# Shaping a nanobody against LolA

The target is LolA from a Flavobacteriaceae bacterium, a carrier protein that ferries lipoproteins to the outer membrane. The site is a largely hydrophobic surface of strands, helices and loops, with several acidic side chains mixed in.

The target sequence: MNNNKIKSVLALFFIAIMGFSQSDQRARNLLDQVSEVYASFETMSMTFAYQLDNATEGISQKEEGTILVANDKYKLTIMGIQQLFDGTSIYTIDDLNEEVIVQDESSLDNPLNPLDIFEFHKEGYLLQWDIAQRVSGRDIRYVKLIPTQAESQSKYLLLGIDTASKHLYKIIDLGINGTDTTFTVQEFVSNTPIEPKTFVFDEDKYANYYIDRF

The starting nanobody: QVQLVESGGGLVQAGGSLRLSCAASGSIFITFISGWYRQAPGKERELVAAIDYRGDTNYADSVKGRFTISRDNAKNTVYLQMNSLKPEDTAVYYCNFAVLRLDGVQLRARLYWGKGTPVTVSS

A model of the two together, with the target as the first chain:
Amino acid sequence: MNNNKIKSVLALFFIAIMGFSQSDQRARNLLDQVSEVYASFETMSMTFAYQLDNATEGISQKEEGTILVANDKYKLTIMGIQQLFDGTSIYTIDDLNEEVIVQDESSLDNPLNPLDIFEFHKEGYLLQWDIAQRVSGRDIRYVKLIPTQAESQSKYLLLGIDTASKHLYKIIDLGINGTDTTFTVQEFVSNTPIEPKTFVFDEDKYANYYIDRF
Amino acid sequence: QVQLVESGGGLVQAGGSLRLSCAASGSIFITFISGWYRQAPGKERELVAAIDYRGDTNYADSVKGRFTISRDNAKNTVYLQMNSLKPEDTAVYYCNFAVLRLDGVQLRARLYWGKGTPVTVSS
């Protein structure tokens, strides 16, 4: 009698613990496949739209940008700002104000990795299988990323993945302060040549800018 | 980390003027929009004025023609010039900056708020 009651109590306890600790395996497998696909590319080029919304404050802003990635280097362009990483230094070039900020990667706590845009699911999130949607002939699967850390600035993220190509389609970030952002990939091209000088800061072109070196 | 410091609040007679300032310090990649909000006791926070990175402005109907928002990009500072003040303008005024940060190569929008500066308009 006592052994059967003890076994039943332990079984319920184990089920409850397991139920609270699991991400959806399909979501993890899909996002792992995305990371592997992006890690296989030698170069990447994309155009994107970035939407910022906060209905309470009456903010709605949409901007378009580009990002180029090659050999652990990148060039990001959005809103008249360029950011270059040449493998050693980060240059933030503001053409509107004619200013450049130069930062050394070695002064940062975390090394820059262009592939991090596709790997943030690795830890710190509970993953859930979410809705599917058909967009312009593509089958998009959404995965919900629920932060597990209390200090997160996001309620959750939604990642839309093209299930055939394993390419990122969209990131929706629902902010804890009512600020939502949407990153949408408009065009994506992989493994085409990018000139190495693309990631090199042109000292002569910006000679008349105010340059602040850190 | 971004910190916002407001200044310029206080007590003023109806019909008077005040100029609020809000300076942002810390690491900012791009500022989309800066704005001023206010909250009177027992009321919800409301937009007063906003200015985006292009310089385009938006005002609440209740302040249009009396208040002017402006921005100094070099100082990362937004201002609110408040003219022809009325007792109903009495509130705590908060600035905000909606900034785009780079977390690794990932774009992250963050909204930062000041602690507020009280404005009292006496009749």

Every structure and binding outcome here is computed rather than measured. Residues are numbered sequentially along each chain, not by an antibody scheme.

In the starting model, the nanobody's third binding loop, CDR3, lays L100, L102, V105 and L107 against mostly hydrophobic target residues. CDR1 covers LolA's M79 and its surroundings, CDR2 meets LolA's E63, and the framework touches LolA's E57. Each mutant is built on the best design so far and compared with it.

1. Does L to Q at position 102 make predicted binding tighter, looser or the same? About the same. This CDR3 leucine rests against LolA's L76 and Q83, whereas glutamine hydrogen-bonds to the backbone of LolA's N110. The binder's V105 loses its packing, while its R110 gains a salt bridge to the target's D173. Gains and losses seem to cancel, and the starting design stays.

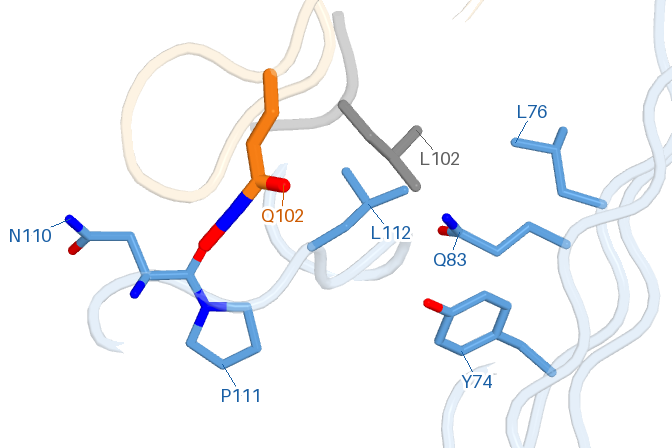
L to Q at position 102 near LolA's L76, Q83 and N110, with the old side chain gray, the new one orange and target residues blue. Throughout, dashed lines are the polar contacts of just the one model drawn; the text goes by what most predictions agree on, which may be fewer bonds.

2. Is F to L at position 32 worth pursuing? Not for binding, which is predicted to change little. In CDR1, phenylalanine touches LolA's Y50, L52, Q61, E63 and M79, and the smaller leucine reaches only M79. The contacts do not explain why this costs so little. F32 stays.

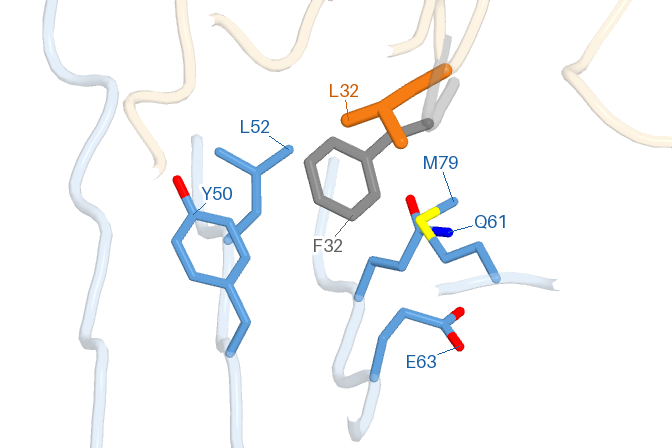
F to L at position 32, with LolA's Y50, L52, Q61, E63 and M79.

3. Is Q to F at position 106 predicted to give weaker binding? No, far better binding is predicted. The CDR3 glutamine lies against LolA's F120, while phenylalanine settles among its I67, P114, I117 and F183. A nonpolar ring probably suits this greasy pocket much better than a polar amide does. The binder's G104 also gains a backbone hydrogen bond with LolA's N110. This mutant becomes the best design so far.

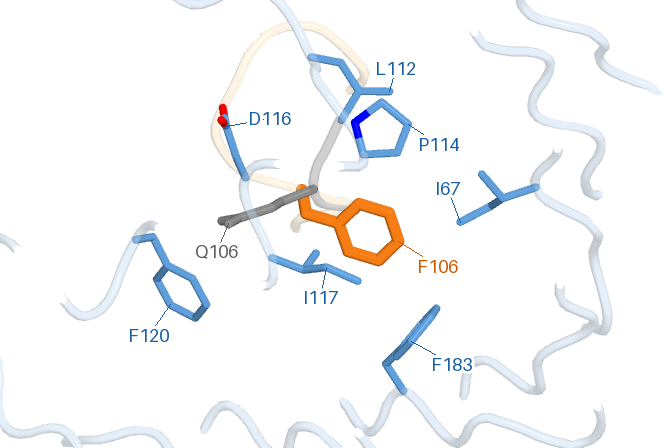
Q to F at position 106, with LolA's I67, P114, I117, F120 and F183.

4. What would you expect from F to L at position 106? Weaker binding is predicted. Leucine touches LolA's I117 and F120 but gives up I67, P114 and F183. Being hydrophobic is apparently not enough, and the ring's size and shape seem to matter too. F106 is kept.

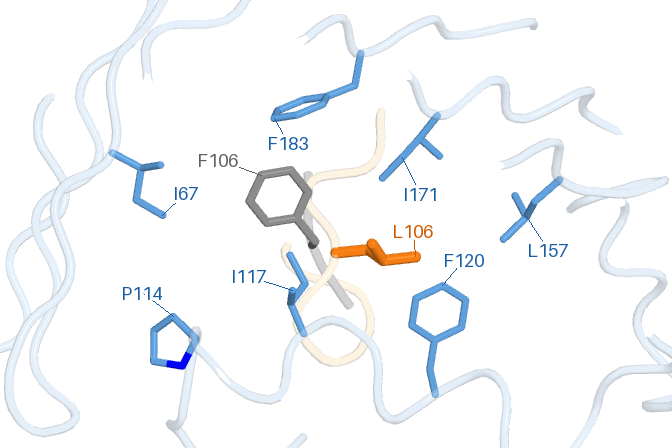
F to L at position 106, with LolA's I67, P114, I117, F120 and F183.

5. What is the verdict on Y to E at position 53 together with F to V at position 106? Far looser, in the prediction. The substitutions remove a CDR2 tyrosine that hydrogen-bonds to LolA's E63, along with the ring in the hydrophobic pocket. The mutant cannot be placed reliably on the target, so there are no new contacts to read, and this result alone cannot divide the blame. Neither substitution is kept.

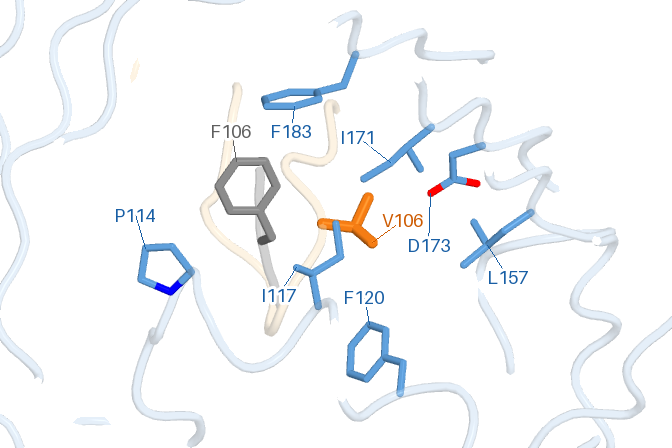
F to V at position 106, with LolA's P114, I117, F120 and F183.

6. Is it worth combining F to Y at position 32 with L to W at position 100? No, predicted binding is far worse. Y32 keeps most of the old ring's partners but loses LolA's Y50. In CDR3, W100 leaves the target's Y50 and I78 for L76, and the binder's A109 also stops leaning on Y50. Disturbed packing around that tyrosine may be the cause, though neither substitution can be singled out. Both are dropped.

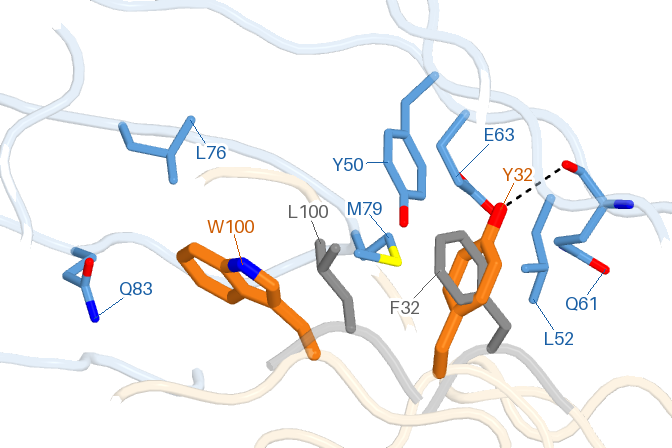
F to Y at position 32 and L to W at position 100, with LolA's Y50, L52, L76 and M79.

7. Is D to N at position 103 expected to weaken binding? No, comparable binding is predicted. This CDR3 aspartate only grazes LolA's N110 and L112, and asparagine just brushes N110. With so little contact, the charge seems to matter little. D103 stays.

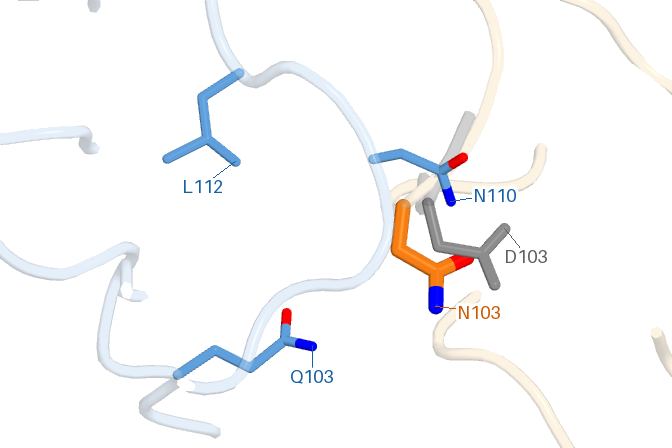
D to N at position 103, with LolA's N110 and L112.

8. What would you expect from Y to E at position 53 alone? Expect a drop in predicted binding. Glutamate still touches LolA's M79 and finds a hydrogen bond to Q61, but it replaces tyrosine's bond to E63 with a nearby negative charge that probably repels. The drop is smaller than in mutant 5, suggesting that V106 added harm there. Y53 remains.

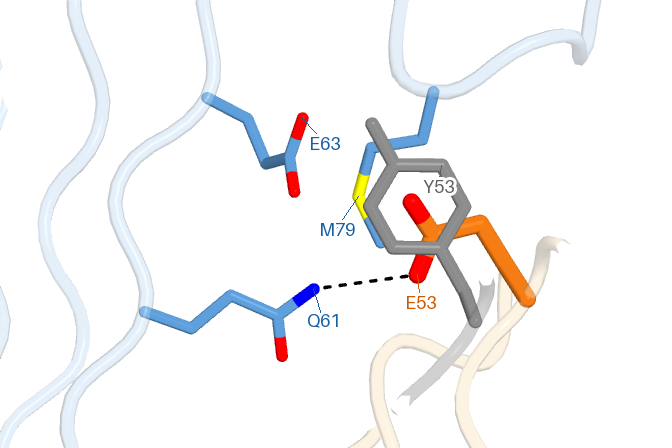
Y to E at position 53, with LolA's Q61, E63 and M79.

9. Is predicted binding tighter, looser or the same with L to F at position 102? Looser, as modelled. In the best design so far, leucine only skims LolA's L76, Q83, T92 and L112. Phenylalanine presses against the target's Y74 and P114, but the backbone bond from the binder's G104 to LolA's N110 disappears. The bulkier ring may nudge the loop out of place, and L102 is retained.

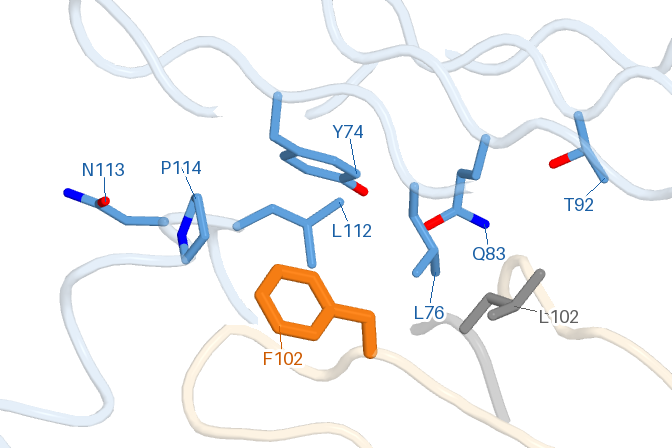
L to F at position 102, with LolA's Y74, L76, Q83 and P114.

10. Is F to L at position 32 plus Y to K at position 53 worth pursuing? No, it is predicted to bind worse. L32 again reaches only LolA's M79. Lysine lies along the target's M79 and L96 and, despite its positive charge, forms no salt bridge with E63. Since L32 alone changes little, the lysine or the combination is the likely cause. Neither is carried forward.

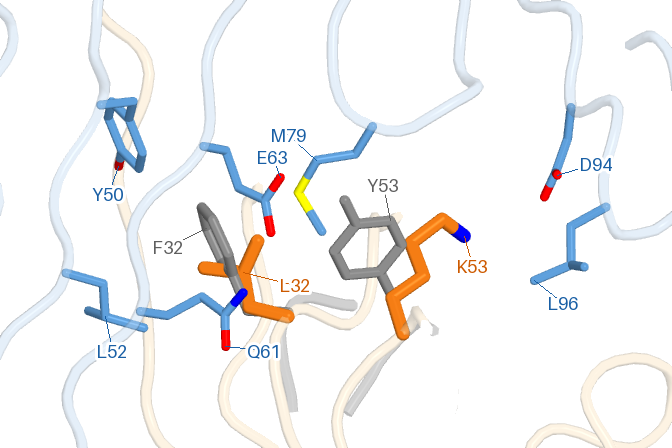
F to L at position 32 and Y to K at position 53, with LolA's Y50, E63, M79 and L96.

11. Would D to F at position 52 be expected to give poorer binding? Yes, weaker binding is predicted. The CDR2 aspartate hardly reaches LolA's Q61, while phenylalanine contacts both I59 and Q61. However, the nanobody shifts, and despite some new contacts it loses hydrogen bonds to the target's E57, E63 and N110. Making room for the ring seems to cost more than it returns, and D52 stays.

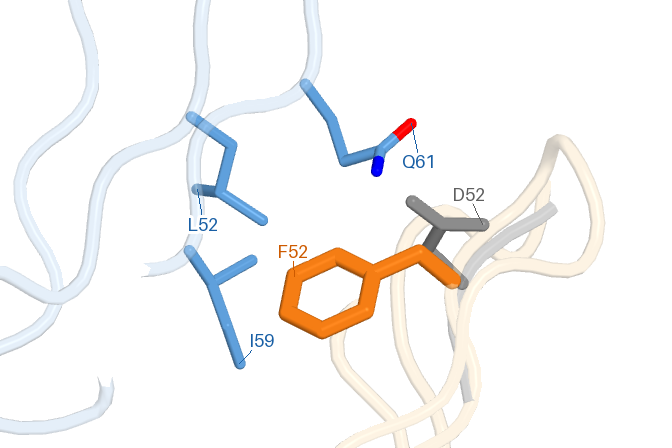
D to F at position 52, with LolA's L52, I59 and Q61 and the old binder laid onto the new pose.

12. What should you expect from Y to W at position 53? Stronger binding is predicted. Tryptophan preserves the hydrogen bond to LolA's E63 and the packing against E63 and M79, and it extends to L96. Its indole plausibly helps by offering a broader surface while still donating a hydrogen bond. W53 joins F106 in the best design so far.

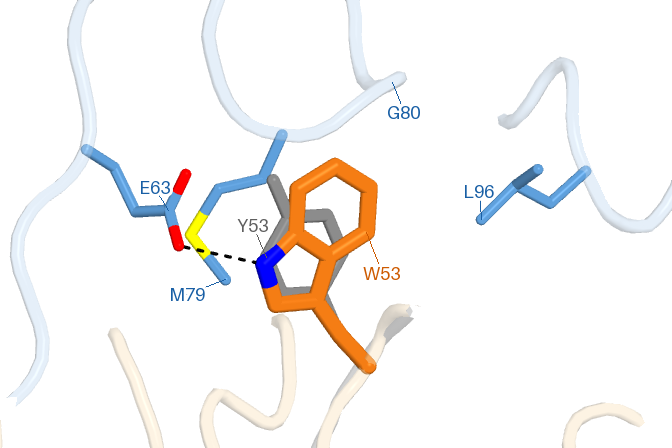
Y to W at position 53, with LolA's E63, M79 and L96.

13. What is the verdict on A to V at position 98? Far looser, by prediction. At the base of CDR3, alanine sits just within reach of LolA's L52 and I59. Valine packs against L52, but the binder's L100, A109 and L111 lose packing against the target's I78, Y50 and I59, respectively. The branched side chain may unsettle the loop, outweighing new contacts from the binder's F29. A98 stays.

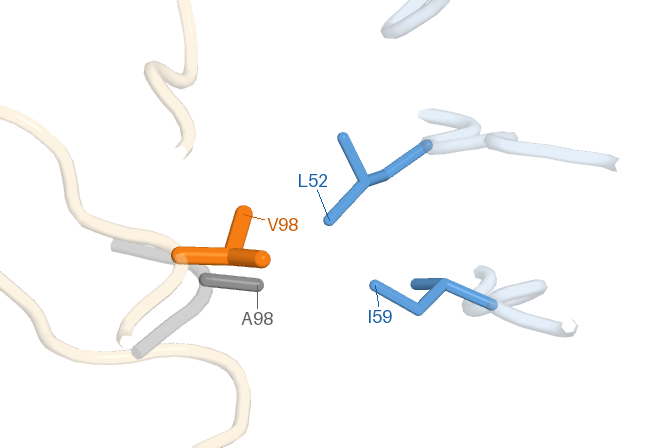
A to V at position 98, with LolA's L52 and I59.

14. Is W to L at position 53 worth pursuing? No, computed binding is far worse. Leucine holds on to LolA's M79 but loses E63 and L96. Its side chain cannot donate a hydrogen bond, which supports the idea that this spot favors both a ring and a donor. W53 is kept.

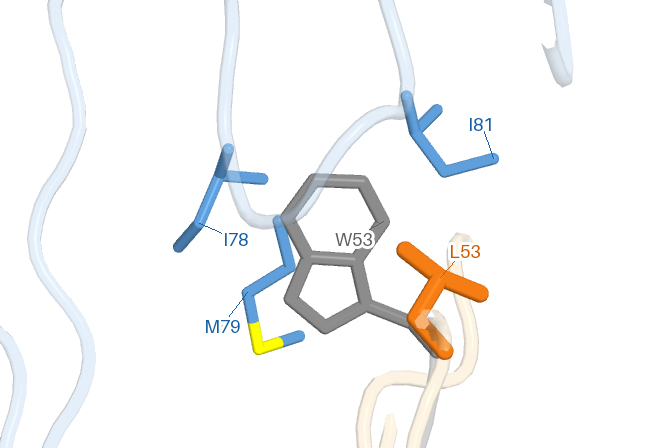
W to L at position 53, with LolA's I78, M79 and I81 and the old binder laid onto the new pose.

15. Is weaker binding predicted for I to R at position 30 with D to N at position 56? No, better binding is predicted. In CDR1, isoleucine rests on LolA's M79 and I81. Arginine lies against M79 and L96, hydrogen-bonds to the backbone of M79 and G80, and forms a salt bridge with D94. The binder's F29 now covers the target's I81, while W53 lets go of L96. Position 56, in CDR2, makes no lasting contact before or after. The arginine's chemistry looks well matched, but neither substitution is tested alone, so the gain belongs to the pair. Both are kept.

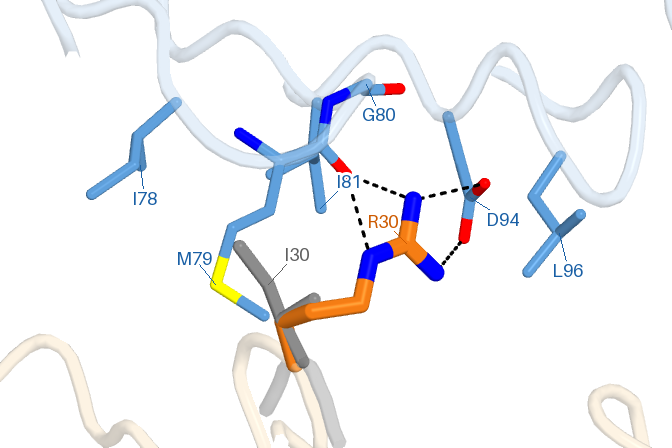
I to R at position 30, with LolA's M79, G80, I81, D94 and L96.

The best design overall is mutant 15, which carries R30, W53, N56 and F106 and is predicted to bind far better than the starting nanobody.

Its sequence: QVQLVESGGGLVQAGGSLRLSCAASGSIFRTFISGWYRQAPGKERELVAAIDWRGNTNYADSVKGRFTISRDNAKNTVYLQMNSLKPEDTAVYYCNFAVLRLDGVFLRARLYWGKGTPVTVSS

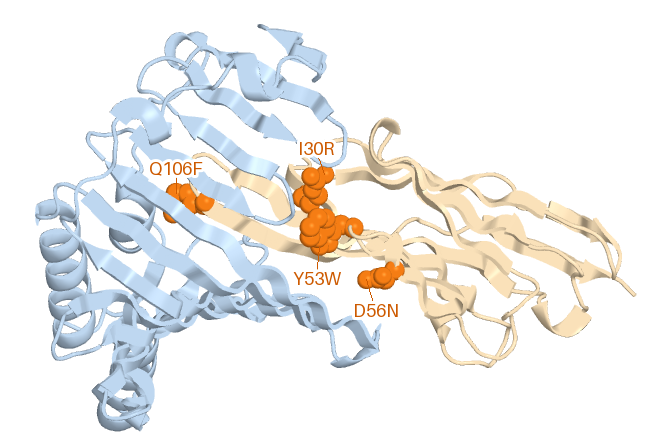
The final complex, with LolA pale blue, the nanobody pale orange and the side chains that differ from the start as orange spheres.

The predictions favor a binder that fills LolA's hydrophobic surface with CDR3 and offers hydrogen-bond donors or positive charges to its acidic residues. Binder position 106 does best with phenylalanine, near the target's I117. Position 53 favors an aromatic donor for LolA's E63, with tryptophan ahead of tyrosine. Arginine at position 30, facing LolA's D94, is favored in company with N56. In the final model, the binder's F32, L100, L107 and A109 surround the target's Y50, while its R45, R54 and R110 pair with the target's E57, E63 and D173.

The predictions disfavor smaller aliphatic side chains at binder position 106 and glutamate, leucine or probably lysine at 53. They also disfavor the added bulk of F52, V98, F102, or Y32 combined with W100. Each of these bulkier mutants makes new contacts while breaking others, so a substitution is best judged by what happens across the whole interface.